The binder covers a mostly helical surface of a MarR family transcriptional regulator, where hydrophobic side chains lie among charged and polar ones, and it extends onto neighbouring loops. It is an 87-residue minibinder that meets this surface with two helices.

Target sequence: MNDSTLCPRFEKGMKFFSQRWTALIIYQLFSGSQRFCTLESSLPVSGRLLSERLKELELEGIVERKVFPETPVRIEYSLTQKGFALEAIIRGIEEWSQEWIELEE

Starting binder sequence: SEEDKRARKWRKELVELEAAIIAYIFLLMAEQVLKEQAGKLGPEELEELAAYLLRFIGKELKKYFKDDAAEEKAAVAREEAEEAASN

In silico complex, binder last:
Amino acid sequence: MNDSTLCPRFEKGMKFFSQRWTALIIYQLFSGSQRFCTLESSLPVSGRLLSERLKELELEGIVERKVFPETPVRIEYSLTQKGFALEAIIRGIEEWSQEWIELEE
Amino acid sequence: SEEDKRARKWRKELVELEAAIIAYIFLLMAEQVLKEQAGKLGPEELEELAAYLLRFIGKELKKYFKDDAAEEKAAVAREEAEEAASN
């Protein structure tokens, strides 16, 4: 059966998570809320692309942008409940990969 | 330089980790779709659906690595242009 219309959620989800750095941004945020510069230094990602990915994650309800009214303003990104729902899945992959995947030299 | 080699290794390791995470997420999503359809479709239809899902996974992973190669190529071109402009 070739019926891509039967699986719209599957295709949308796959296209979303296959965007570079999306999965790793979520992974980094499992440790708690982080500032933009911390995320940028943790990943080999440009500031432009990181900003774009964070906006997309906000729109999907996976990440929330928190604004603290300080001087200067402090902005942090954290996972929503929807974002944290992925934790067991992503950590399981990390553990499996560390045990079974050999990195090419 | 040694710093350049470490940066390339670090990036390569993160790309491979992300690809593994993506692949596993895709397989879990495919399993969920198949479970949802198990009571609705016969065995032949489920086999065809599984084959479709696996082809879609392969296509998206190929796209991921194609985009990574394109981004690395663009970054190298920008560095070469900046060096030429500063000379």

All structures and binding effects here are computed, not measured in an experiment.

## Mutant 1: F26W

Q: F26, in the binder's first helix, rests against target M14 and S18. What does the larger ring of F26W do?

A: Predicted affinity falls, and the starting sequence remains the working design. The mutant cannot be placed reliably on the target, so crowding by tryptophan is only a possible explanation.

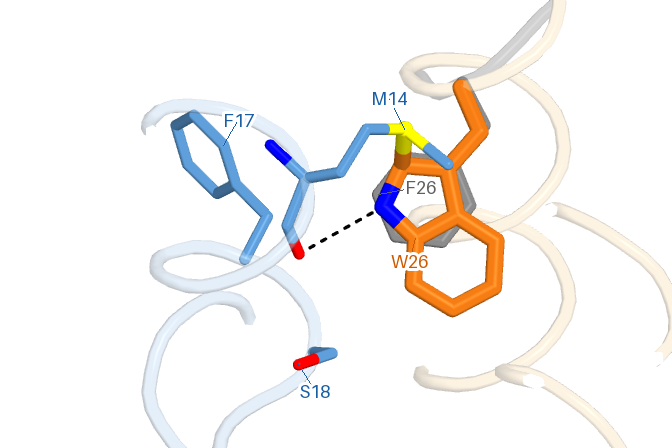
F26W beside target M14, F17 and S18, with the old side chain in gray, the new one in orange and target residues in blue. These views use one predicted model apiece and draw its polar contacts as dashes; the discussion ignores those that don't recur across predictions.

## Mutant 2: D68A

Q: In the second helix, binder D68 forms a salt bridge with target R20. What happens when D68A removes the charge?

A: Predicted affinity is far higher, and this becomes the working design. Alanine still touches R20. Binder D67 loses its backbone hydrogen bond to that arginine, but binder R11 no longer sits near its like charge, and binder I21 gains contact with target A23. Less repulsion and better seating may outweigh the lost bonds.

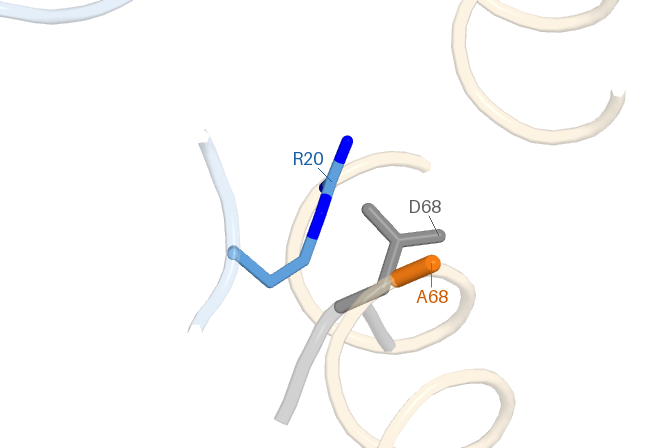
D68A next to target R20.

## Mutant 3: I21R

Q: Binder I21, in the first helix, now lies against target A23 and Y27. How does the long, charged side chain of I21R fare?

A: The mutant is predicted to bind far more weakly. No dependable bound arrangement emerges; presumably, burying a charge among these side chains is costly.

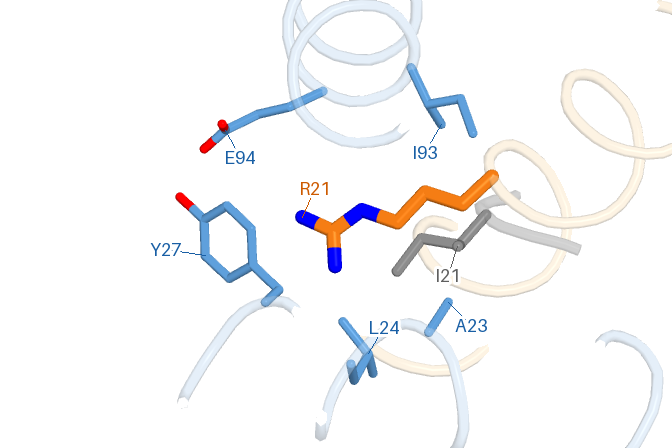
I21R among target A23, L24, Y27, I93 and E94.

## Mutant 4: I25M

Q: One turn along, binder I25 contacts target F17. Does I25M, unbranched but still hydrophobic, make a difference?

A: Predicted binding is essentially unchanged, and isoleucine stays. Methionine keeps the F17 contact, although binder M29 loses target M14. Either hydrophobic shape seems adequate.

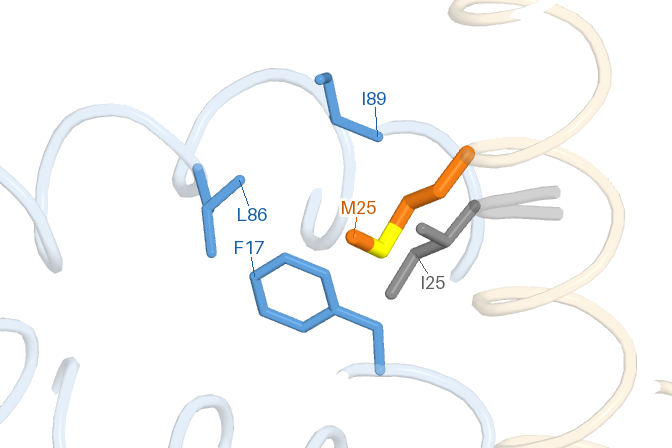
I25M with target F17, L86 and I89.

## Mutant 5: W10F

Q: Early in the first helix, binder W10 lies on the target loop of S42, L43 and P44. What follows from the smaller ring of W10F?

A: Predicted affinity holds about level, and the edit is not kept. Phenylalanine only grazes S42 and P44, while binder I21 picks up target I93. Close packing by this ring may contribute little.

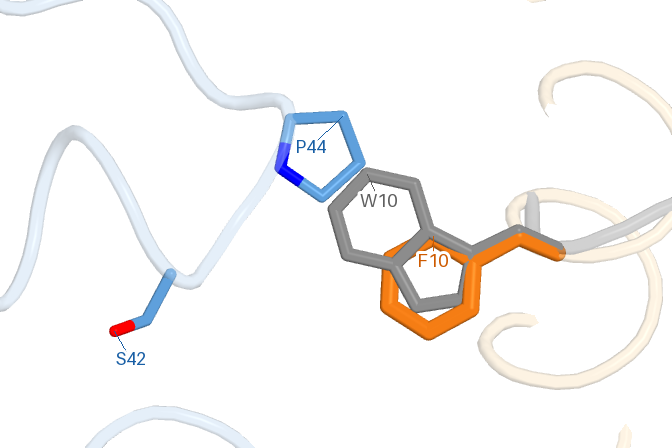
W10F near target S42 and P44, with the old binder overlaid on the new pose.

## Mutant 6: L28H

Q: Binder L28, late in the first helix, touches target I89. What comes of introducing a polar ring with L28H?

A: The edit is predicted to improve binding and joins the working design. Histidine touches the same I89, so the contacts do not explain the gain.

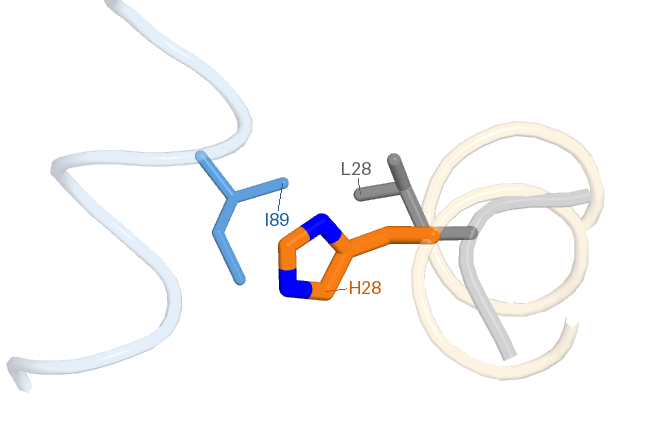
L28H beside target I89.

## Mutant 7: F26Y

Q: F26Y adds a hydroxyl to the binder ring that meets target M14 and S18. Which way does the prediction go?

A: Predicted binding is reduced. Tyrosine touches M14 and hydrogen bonds to its backbone, but neither it nor binder I22 retains contact with S18. As may be true of tryptophan, the extra bulk probably disturbs nearby packing.

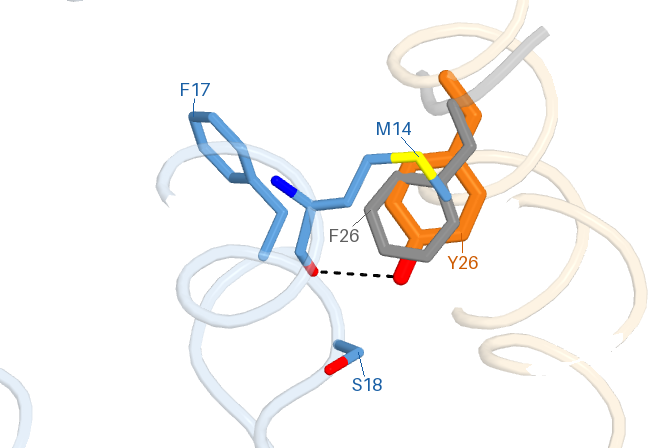
F26Y with target M14, F17 and S18.

## Mutant 8: R11K

Q: Binder R11, in the first helix, leans on target P44. R11K keeps the positive charge; does the group carrying it matter?

A: Predicted affinity is lower, so arginine stays. Lysine also reaches P44, and the contacts leave the difference unexplained.

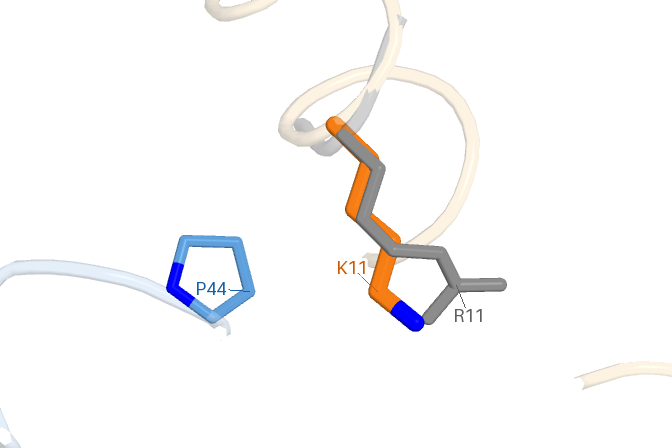
R11K next to target P44.

## Mutant 9: I22T

Q: Midway along the first helix, binder I22 sits against target S18. What does the smaller, more polar side chain of I22T bring?

A: Predicted affinity falls sharply. Threonine makes only glancing contact with target F17, S18 and A23, though binder F26 gains F17. Isoleucine likely fills a space that threonine cannot.

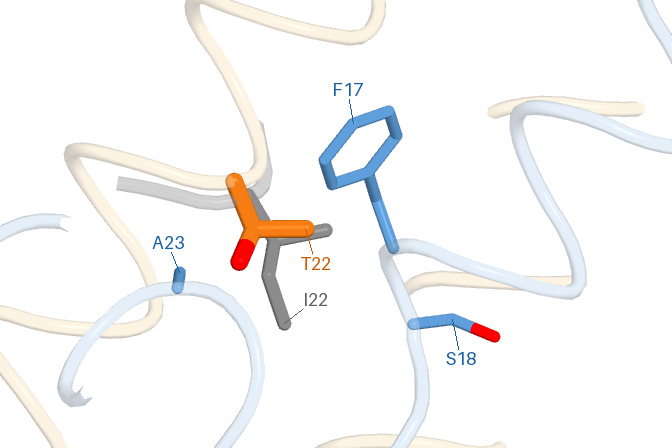
I22T among target F17, S18 and A23.

## Mutant 10: Y24R

Q: Binder Y24, also in the first helix, covers target I89 and I93. What if Y24R trades the ring for a positive charge?

A: The mutant is predicted to bind more tightly and becomes the working design. Arginine contacts target I90 and E94 and hydrogen bonds to the I90 backbone, while binder I25 also gains I90. A long, basic side chain plausibly suits a place where hydrophobic surface adjoins an acidic residue.

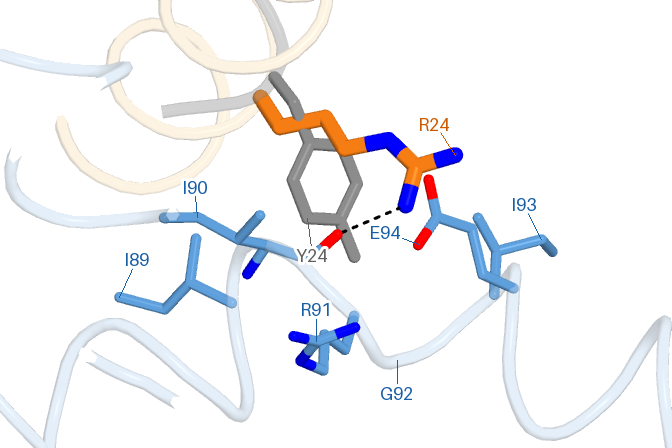
Y24R along the target stretch from I89 to E94.

## Mutant 11: E60R

Q: In the second helix, binder E60 touches target M14 and hydrogen bonds to target S18. What does reversing its charge with E60R do?

A: Predicted affinity is about the same, and glutamate remains. Arginine preserves both interactions and adds contact with target K15. The sign of the charge may matter little because a serine hydroxyl can both donate and accept hydrogen bonds.

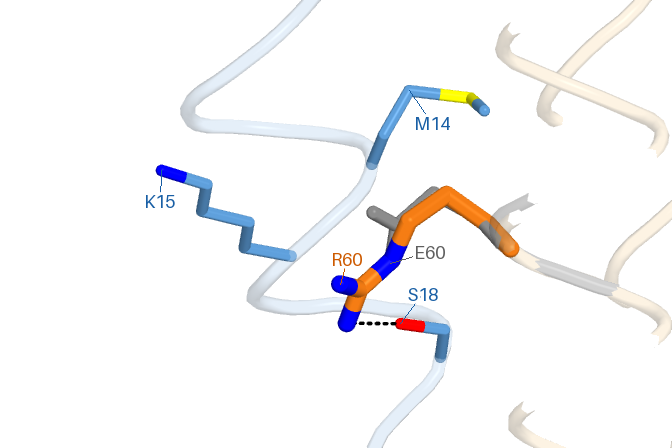
E60R with target M14, K15 and S18.

## Mutant 12: F26G

Q: F26G removes the binder side chain lying on target M14 and S18 altogether. How does the design respond?

A: Predicted affinity rises, and the edit is carried forward. Glycine just brushes target F10 and M14. Binder L53 gains target C7, while binder A30 and V33 lose target F10 and binder R24 stops packing against target I90. Since both larger rings fared worse than phenylalanine, removing bulk may let the helices settle more comfortably, despite glycine's usual cost to helix stability.

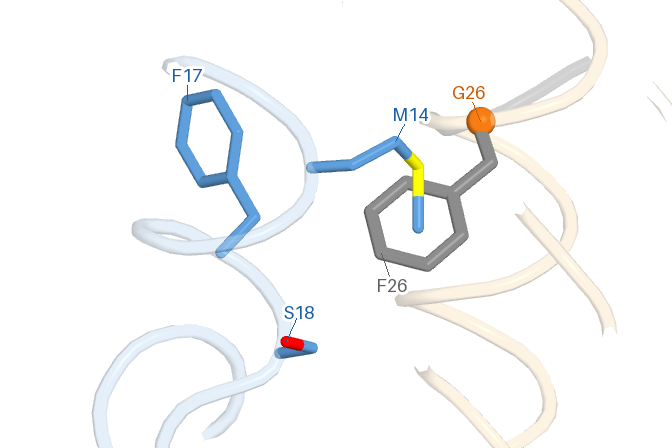
F26G beside target M14, F17 and S18.

## Mutant 13: W10N

Q: Binder W10 still spans target S42, L43 and P44. What is the effect of a small amide, as in W10N?

A: Predicted binding is effectively unchanged, and the working design stands. Asparagine keeps only a faint contact with P44, suggesting that an aromatic ring is dispensable here.

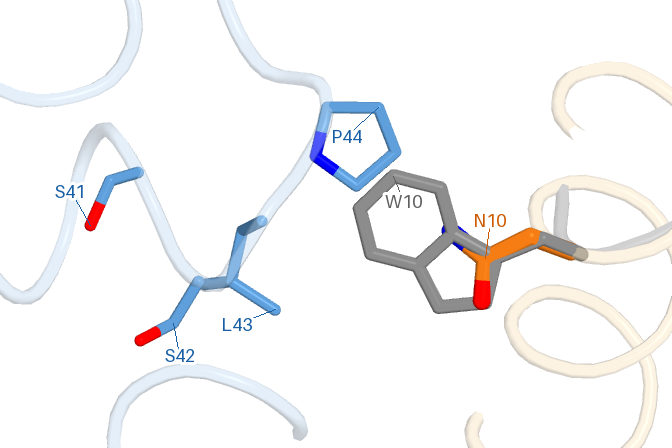
W10N near target S41, S42, L43 and P44.

## Mutant 14: W10E

Q: And if W10E replaces that same ring, on target S42 through P44, with a negative charge?

A: Predicted affinity stays roughly where it was, so the edit is left out. Glutamate finds no lasting partner on the target and may simply face the solvent.

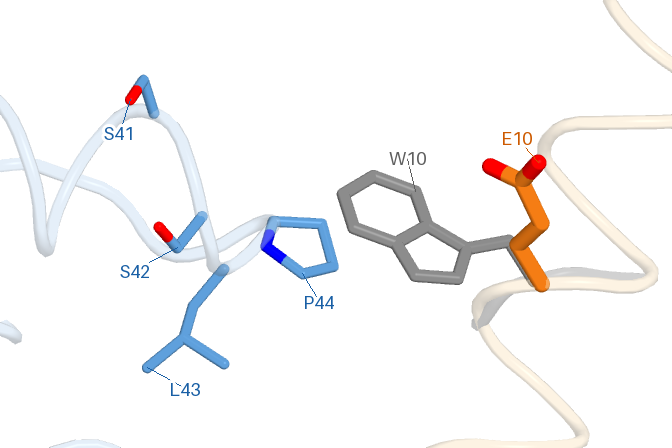
W10E near target S41, S42, L43 and P44.

## Mutant 15: Y52I

Q: Binder Y52, in the second helix, touches target N2 and hydrogen bonds to target E11. What happens when Y52I takes away ring and hydroxyl?

A: There is no clear change in predicted binding, and tyrosine is retained. Isoleucine makes no consistent target contact. Perhaps the hydrogen bond is worth little because water can replace it.

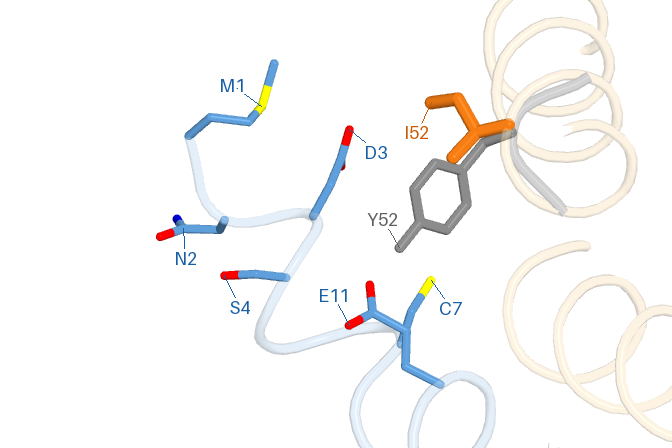
Y52I with target M1 through S4, C7 and E11.

## Mutant 16: I25K

Q: Binder I25 now meets both target F17 and I90. How does I25K, a flexible chain with a charged tip, compare?

A: It is predicted to impair binding severely, and its position on the target is uncertain. Because the similarly flexible methionine is tolerated, the likely problem is a charge in a hydrophobic patch.

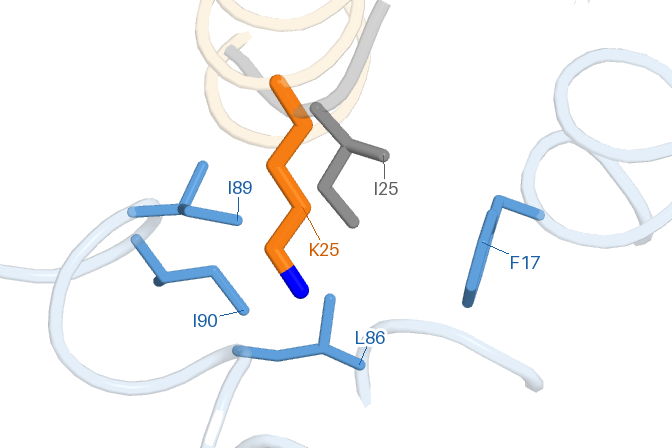
I25K overlaid on the earlier design's pose, with target F17, L86, I89 and I90.

## Mutant 17: W10R

Q: W10R puts a positive charge where the binder's tryptophan meets target S42, L43 and P44. What results?

A: Predicted affinity is little changed, and tryptophan stays. Arginine hydrogen bonds to the S42 backbone; elsewhere, binder R24 gains target I93 and binder Y52 gains target C7. With aromatic, amide, acidic and basic replacements all faring alike, this position appears peripheral.

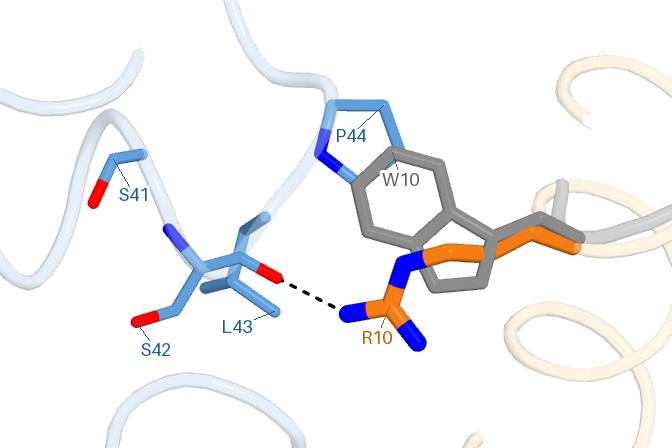
W10R near target S41, S42, L43 and P44.

## What the target wants

The best design combines D68A, L28H, Y24R and F26G, and its predicted affinity is far higher than that of the start.

Final binder sequence: SEEDKRARKWRKELVELEAAIIARIGLHMAEQVLKEQAGKLGPEELEELAAYLLRFIGKELKKYFKDAAAEEKAAVAREEAEEAASN

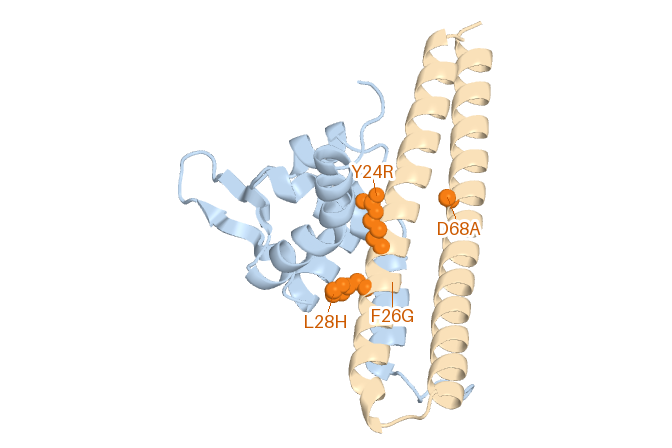
The final complex, with the target in pale blue, the binder in pale orange and side chains that differ from the start as orange spheres.

The predictions favor a hydrophobic centre on the binder's first helix: I21 against target A23, Y27 and I90, I22 against target F17 and S18, and I25 against target F17 and I90, with methionine also acceptable at 25. Around it, they favor arginine at binder position 24, which forms a salt bridge with target E94 in the final model, along with arginine at 11, glycine at 26 and histidine at 28. On the second helix, they prefer alanine to aspartate at 68, facing target R20.

Binder E18 hydrogen bonds to the target backbone from W21 to L24, binder F56 lies on target F10 and M14, and binder E71 pairs with target R20, but no mutant tests their importance. Binder positions 10, 52 and 60 tolerate the replacements tried. What the predictions discourage is a positive charge at binder position 21 or 25, a small polar side chain at 22, a larger ring at 26 and lysine at 11.